Q: The target is the phage gp6-like head-tail connector protein from Ligilactobacillus agilis: MVTVEDLKNSLRIDNVEDDKLIQTFINSAESYIKSAVGKQADSLENDDRYKVAVIFLAGMYYQKRAETEVKIPYQIRSIIGQLQAEYQ

The starting nanobody, numbered sequentially along its chain, is: QVQLQESGGGLEQPGGSLRLSCATSGVISSLVAVGWYRQAPGKQRELVATFYSDGTTIYADFVEGRFTISRDNAKNTVYLQMNGLRPEDTAVYYCHAMEPNPAEFRVRFYWGQGTQVTVSS

A: All structures and binding outcomes here are computed predictions, not experimental measurements.

Q: What does Met98Tyr do in the nanobody's CDR3?

A: Predicted affinity is about unchanged. Methionine touches the target's Phe25, Ser28 and Tyr61; tyrosine gives up Phe25 but hydrogen bonds to Tyr61 and the Ser28 backbone. Elsewhere, the binder's Pro102 gains contacts while its Val32 and Ser53 lose some, so the changes may cancel. The template, the best design so far, keeps methionine.

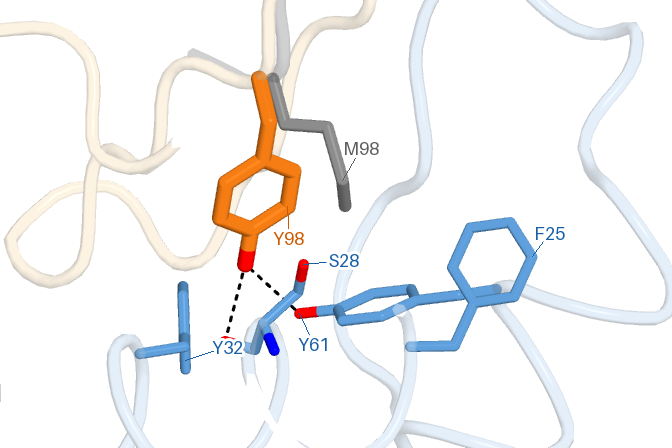
Met98Tyr beside target Phe25, Ser28 and Tyr61, with the old side chain gray, the new one orange and target residues blue. Only one of the repeated predictions is pictured each time, with dashes for its possible hydrogen bonds; the discussion ignores those that don't recur across predictions.

Q: And Phe109Tyr, further along CDR3?

A: It is predicted to be tolerated, with no gain. Both rings lie against the target's Arg65, Thr68 and Val70, and the backbone bond to Thr68 persists. Packing against target Tyr61 gives way to a hydrogen bond with its backbone, apparently an even trade. Phe109 stays.

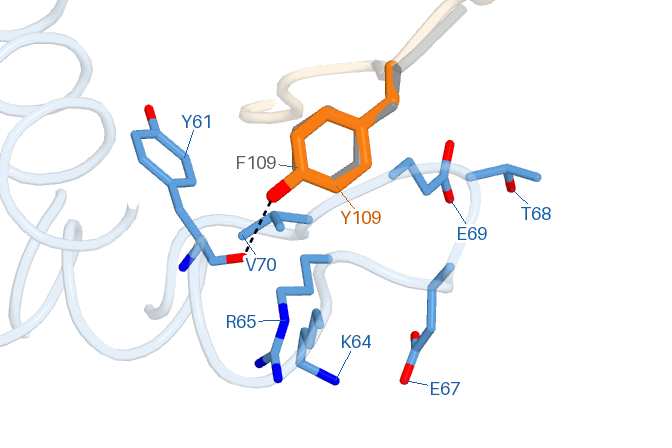
Phe109Tyr with target Tyr61, Arg65, Thr68 and Val70.

Q: How does Ser53Ile fare in CDR2?

A: This variant is predicted to bind more weakly. Serine hydrogen bonds to the target's Ser31, which isoleucine can only rest against, and the binder's Phe109 loses its packing with target Thr68. A polar partner probably suits Ser31 better.

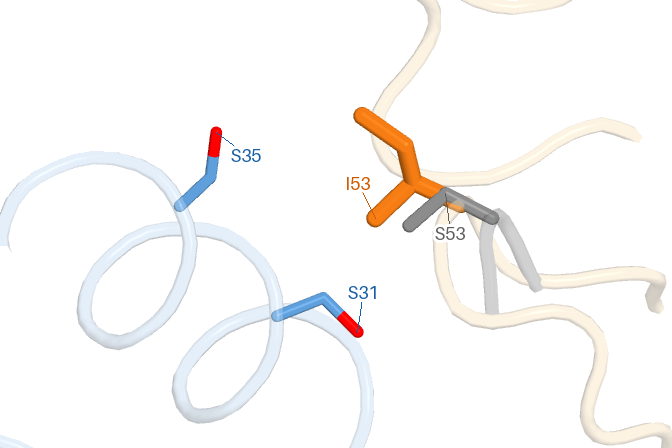
Ser53Ile near target Ser31 and Ser35.

Q: What about Phe105Val in CDR3?

A: Predicted affinity falls sharply. Phenylalanine lies against the target's Arg77 and forms a backbone hydrogen bond with Ile72. With valine, the complex cannot be modelled reliably, so its contacts are unknown. The broad ring may help anchor the loop against the arginine.

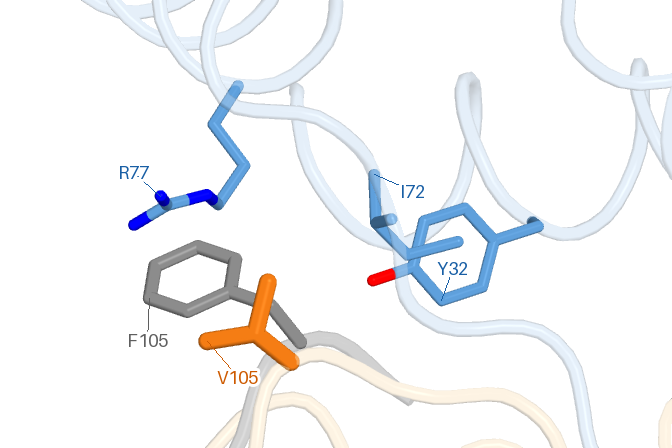
Phe105Val with target Tyr32, Ile72 and Arg77.

Q: What happens with Arg108Trp, in the same loop?

A: The calculation disfavors it. Arginine forms a salt bridge with the target's Glu69, whereas tryptophan touches the glutamate without balancing its charge, which likely explains the loss. The binder's Val32 also loses contact with target Tyr32.

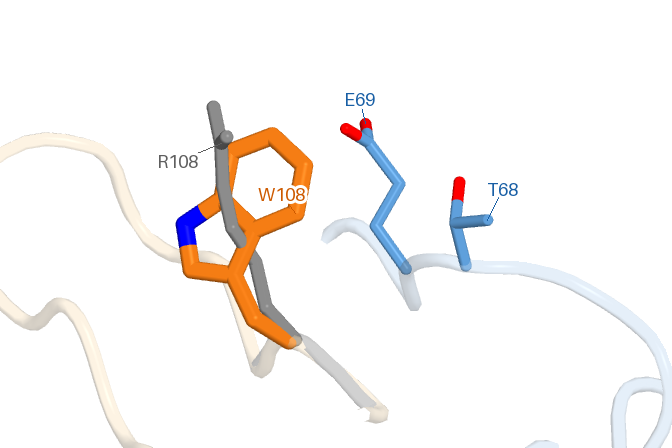
Arg108Trp beside target Thr68 and Glu69.

Q: And Thr50Glu, in CDR2?

A: It is predicted to be severely damaging. Threonine only grazes the target's Thr24, and the glutamate variant yields no trustworthy binding arrangement. A longer, charged side chain may not fit so close to that helix.

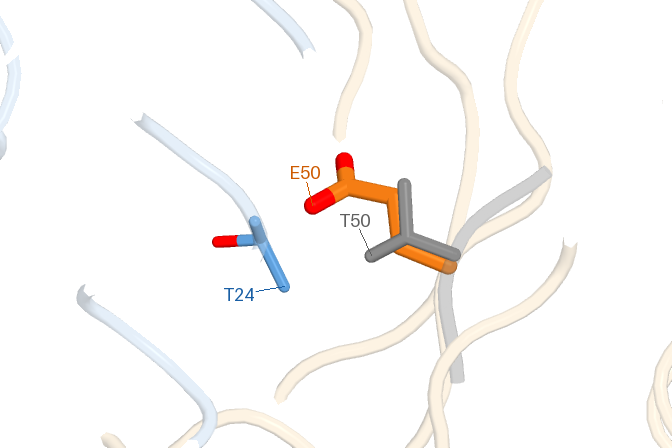
Thr50Glu near target Thr24.

Q: What does Tyr52Trp do, two residues along?

A: It brings a large predicted loss. Tyrosine sits against the target's Thr24, Asn27 and Ser28, hydrogen bonding to the Thr24 backbone. The tryptophan variant cannot be placed with confidence; perhaps its double ring is too bulky for this helical face.

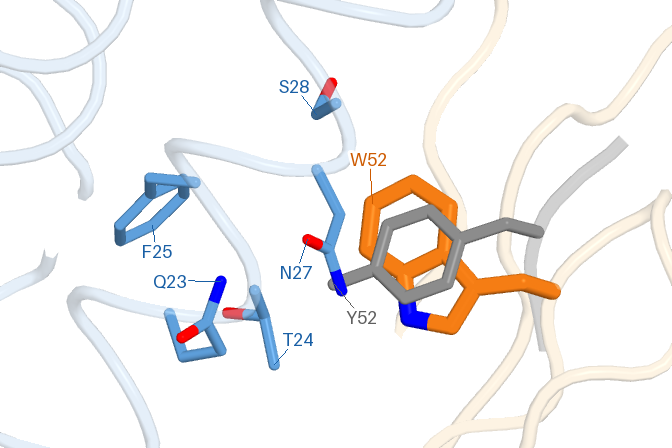
Tyr52Trp with target Thr24, Asn27 and Ser28.

Q: How does Arg106Lys compare, in CDR3?

A: Predicted binding is much the same. Arginine touches the target's Glu69 and Lys71, forming a salt bridge with the first but placing positive charge near the second. Lysine keeps both contacts and the bridge. It avoids the close approach of like charges, though it is still positive, and the binder's Phe109 loses its packing with target Thr68. The template is unchanged.

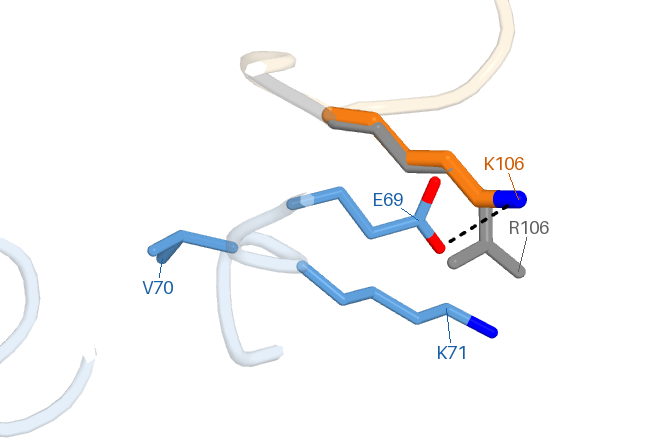
Arg106Lys beside target Glu69 and Lys71.

Q: And Arg106Val?

A: This variant is predicted to bind more tightly and becomes the template. Valine touches only the target's Lys71, shedding both the Glu69 salt bridge and the repulsion. Since lysine brings no gain, removing the charge altogether may be what helps. Valine's branched shape also suits an extended backbone, plausibly useful alongside this target strand.

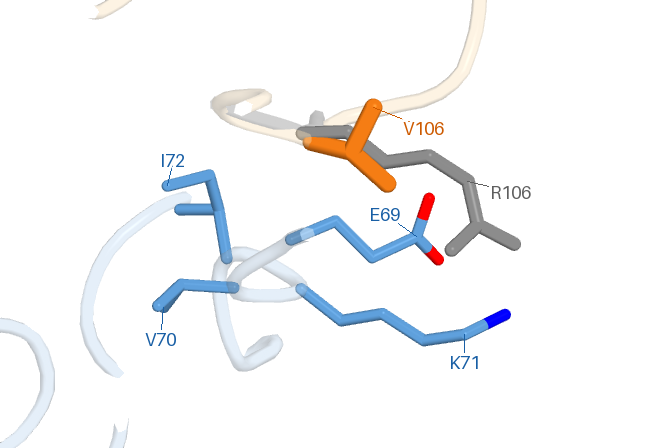
Arg106Val with target Glu69, Val70 and Lys71.

Q: What is the effect of Tyr52Arg in CDR2?

A: Predicted affinity falls. Arginine touches and hydrogen bonds to the target's Asn27, but abandons the tyrosine's contacts with Thr24 and Ser28. The binder's Thr50 and Ile58 gain contacts, while its Val32 and Leu47 lose some. A flexible, charged chain seems to cover this helix less well than a single ring.

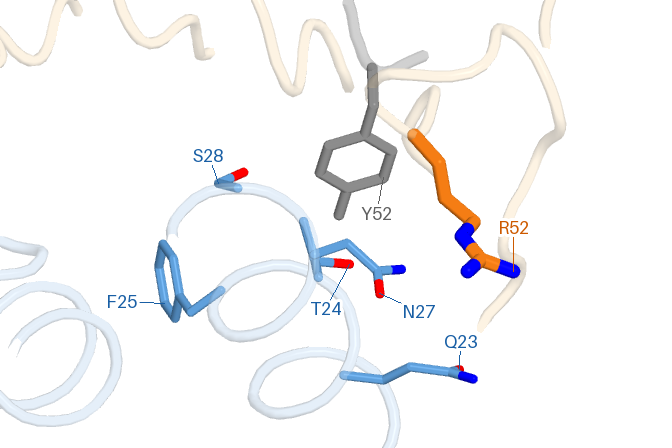
Tyr52Arg with target Thr24, Asn27 and Ser28.

Q: What about Phe109Leu in CDR3?

A: The result is a predicted loss. Leucine retains the target's Arg65 and Thr68, including the backbone bond, but no longer reaches Tyr61 or Val70. As tyrosine is tolerated here, an aromatic ring appears necessary to span the site.

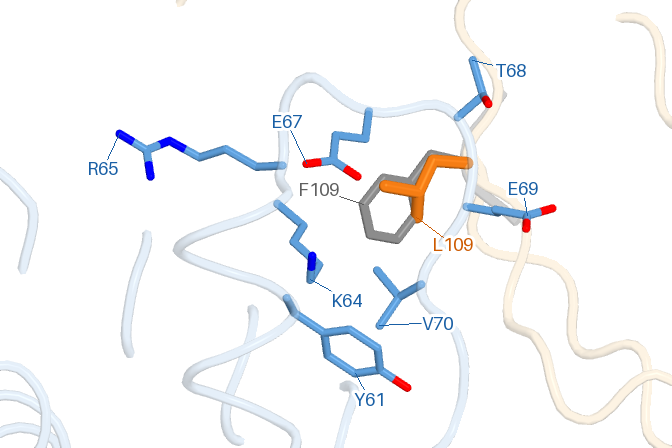
Phe109Leu with target Tyr61, Arg65, Thr68 and Val70.

Q: How does Ile58Pro fare in CDR2?

A: It is strongly disfavored by the calculation, and no dependable model of the complex emerges. Isoleucine lies along the target's Gln23, Thr24 and Asn27. Proline has less reach and no backbone amide hydrogen, so it could both sacrifice that packing and distort the nanobody's own strand.

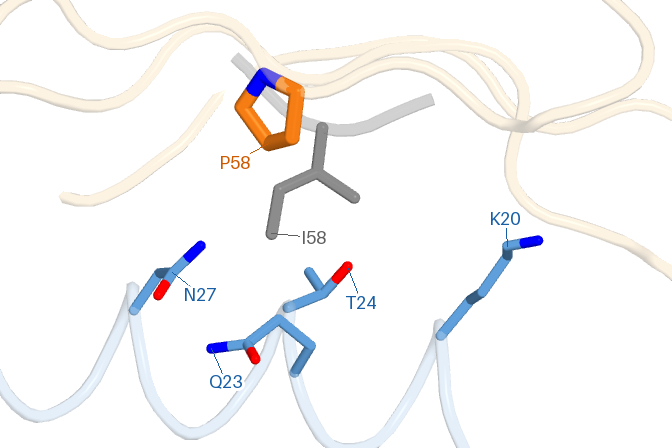
Ile58Pro near target Gln23, Thr24 and Asn27.

Q: And Ala33Pro, in CDR1?

A: Predicted affinity rises, and the substitution joins Val106 in the template. Alanine just brushes the target's Ser28, and proline brushes Thr24 as well, too little to explain the gain. The binder's Leu47, Thr50 and Ile58 pick up contacts with target Leu21, Thr24 and Lys20, respectively, while Val32 and Leu47 lose others. Proline may stiffen CDR1 and adjust how the nanobody sits.

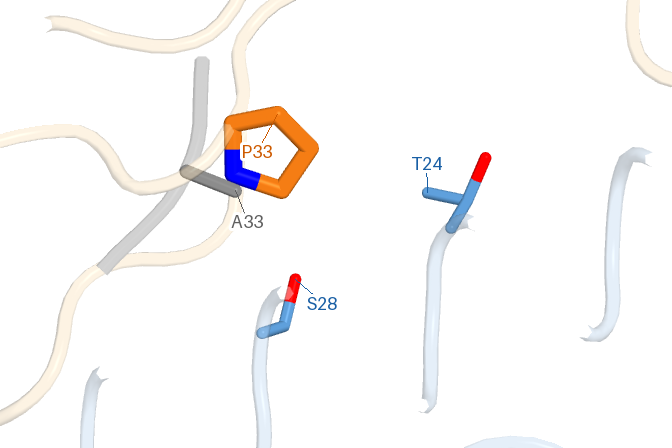
Ala33Pro beside target Thr24 and Ser28.

Q: What does Val107Thr do in CDR3?

A: It is predicted to be advantageous and is carried forward. Valine touches the target's Tyr32 and Tyr61. Threonine drops Tyr32 but adds a hydrogen bond to Tyr61, keeping the backbone bond to Val70, and the binder's Pro102 now meets target Ala36. The likely benefit is a hydroxyl for Tyr61 with almost no change in size.

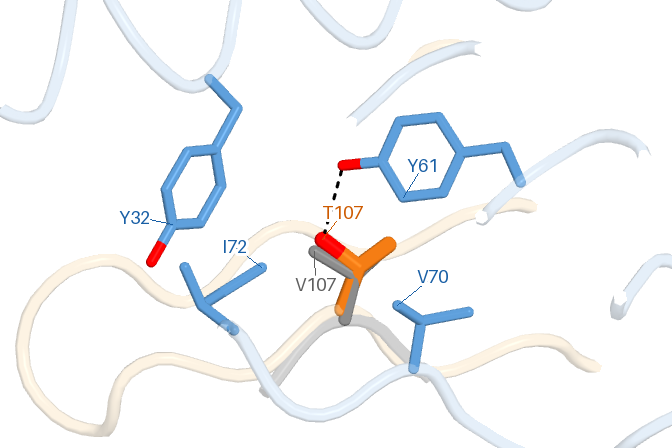
Val107Thr with target Tyr32, Tyr61 and Val70.

Q: Then what about Thr107Ile?

A: This variant is predicted to bind far more weakly. Isoleucine touches more of the target, namely Tyr32, Tyr61 and Ile72, and keeps the Val70 backbone bond, but cannot hydrogen bond to Tyr61. The binder's Phe109 loses target Tyr61 and Arg65, and its Val32 loses a backbone bond to target Ser28. Valine also lacks a hydroxyl, but isoleucine's extra bulk may additionally displace its neighbors. Thr107 stays.

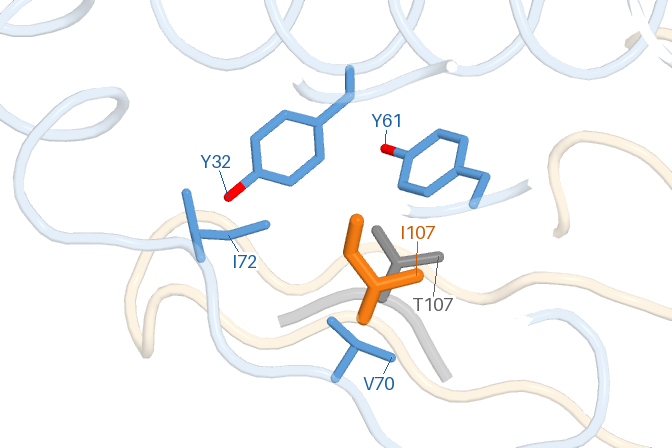
Thr107Ile with target Tyr32, Tyr61, Val70 and Ile72.

Q: What happens with Tyr52Phe in CDR2?

A: The calculation favors it, and it enters the template. The ring still lies against the target's Thr24 and Asn27, while the hydrogen bond to the Thr24 backbone disappears. The contacts alone do not explain the gain; possibly the hydroxyl costs more to bury than its bond repays. Given tryptophan and arginine, a compact ring seems to fit best.

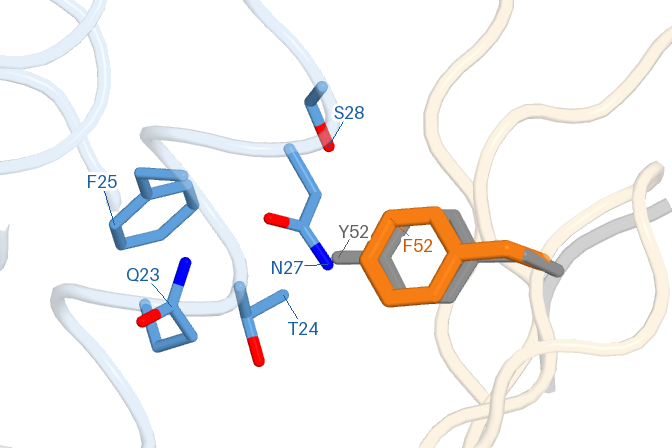
Tyr52Phe with target Thr24, Asn27 and Ser28.

Q: And Phe105Tyr in CDR3?

A: Predicted affinity holds about steady, so phenylalanine remains. Both residues touch the target's Ile72 and Arg77 and keep the backbone bond to Ile72. Set beside the valine result, this suggests that the ring matters and the hydroxyl adds little.

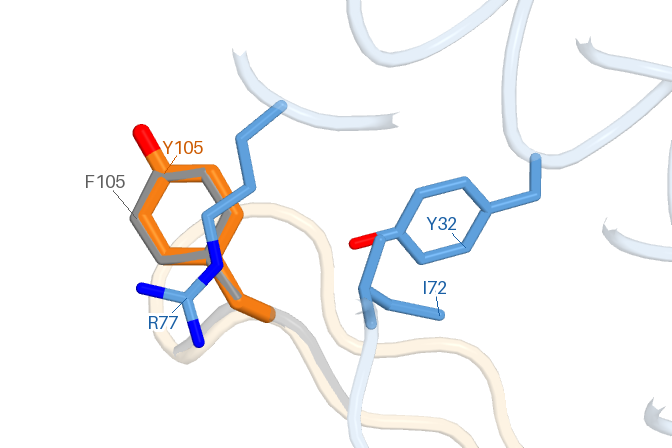
Phe105Tyr beside target Ile72 and Arg77.

Q: How does Thr50Gln fare in CDR2?

A: Predicted affinity drops steeply. Threonine now rests against the target's Thr24, as does glutamine, but the binder's Val32 loses its backbone bond to target Ser28. Glutamine is neutral, so charge is unlikely to be the whole problem with glutamate here.

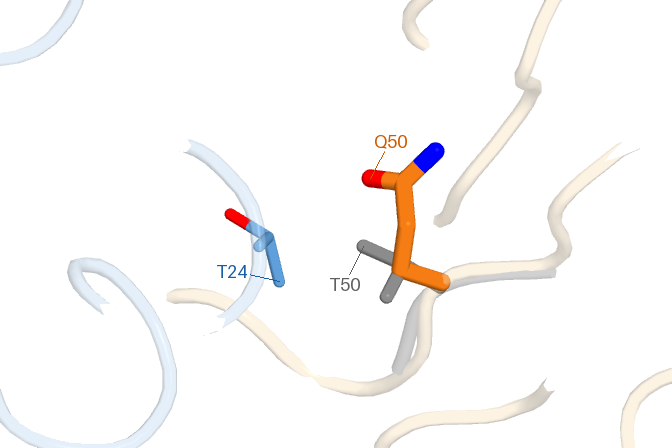
Thr50Gln against target Thr24.

Q: And Thr50Ile?

A: It is predicted to be highly damaging. Isoleucine keeps the contact with target Thr24, but the same bond from the binder's Val32 is lost. Charged, polar and hydrophobic replacements all fare badly and all exceed threonine in size, which suggests that space is tight.

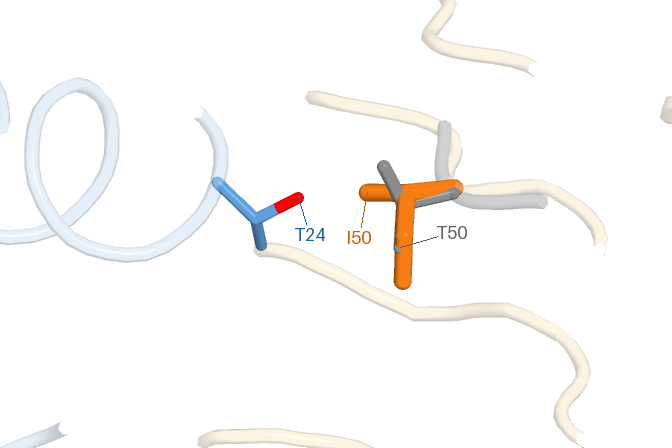
Thr50Ile against target Thr24.

Q: Which design is best overall?

A: The template carrying Ala33Pro, Tyr52Phe, Arg106Val and Val107Thr is predicted to bind far more tightly than the starting nanobody, with a confidently modelled interface.

Its sequence is: QVQLQESGGGLEQPGGSLRLSCATSGVISSLVPVGWYRQAPGKQRELVATFFSDGTTIYADFVEGRFTISRDNAKNTVYLQMNGLRPEDTAVYYCHAMEPNPAEFVTRFYWGQGTQVTVSS

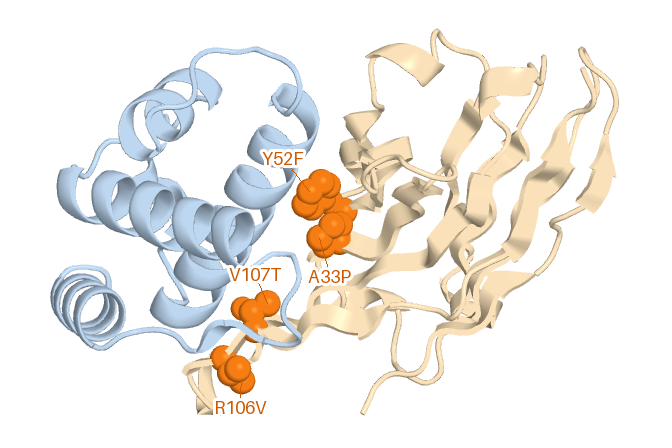
The final complex, with the target pale blue, the binder pale orange and side chains that differ from the start as orange spheres.

Q: What does this target want from a binder?

A: The predictions favor a CDR3 that pairs its backbone with the target's Thr68, Val70 and Ile72. On the binder, that means aromatic rings at 105 and 109, a small uncharged side chain at 106 beside target Lys71, threonine at 107 to bond with target Tyr61, and arginine at 108 for target Glu69.

Against the target helix from Lys20 to Tyr32, they favor the binder's Pro33, Thr50, Phe52, Ser53 and Ile58, with methionine or tyrosine at 98. The binder's Tyr37, Leu47 and Asp61 also meet this helix, the last through a salt bridge to Lys20, but their importance is untested.

The calculations argue against extra bulk at binder positions 50, 52 and 107, arginine at 52, proline at 58, hydrophobic replacements at 53 and 108, and removing the rings at 105 and 109.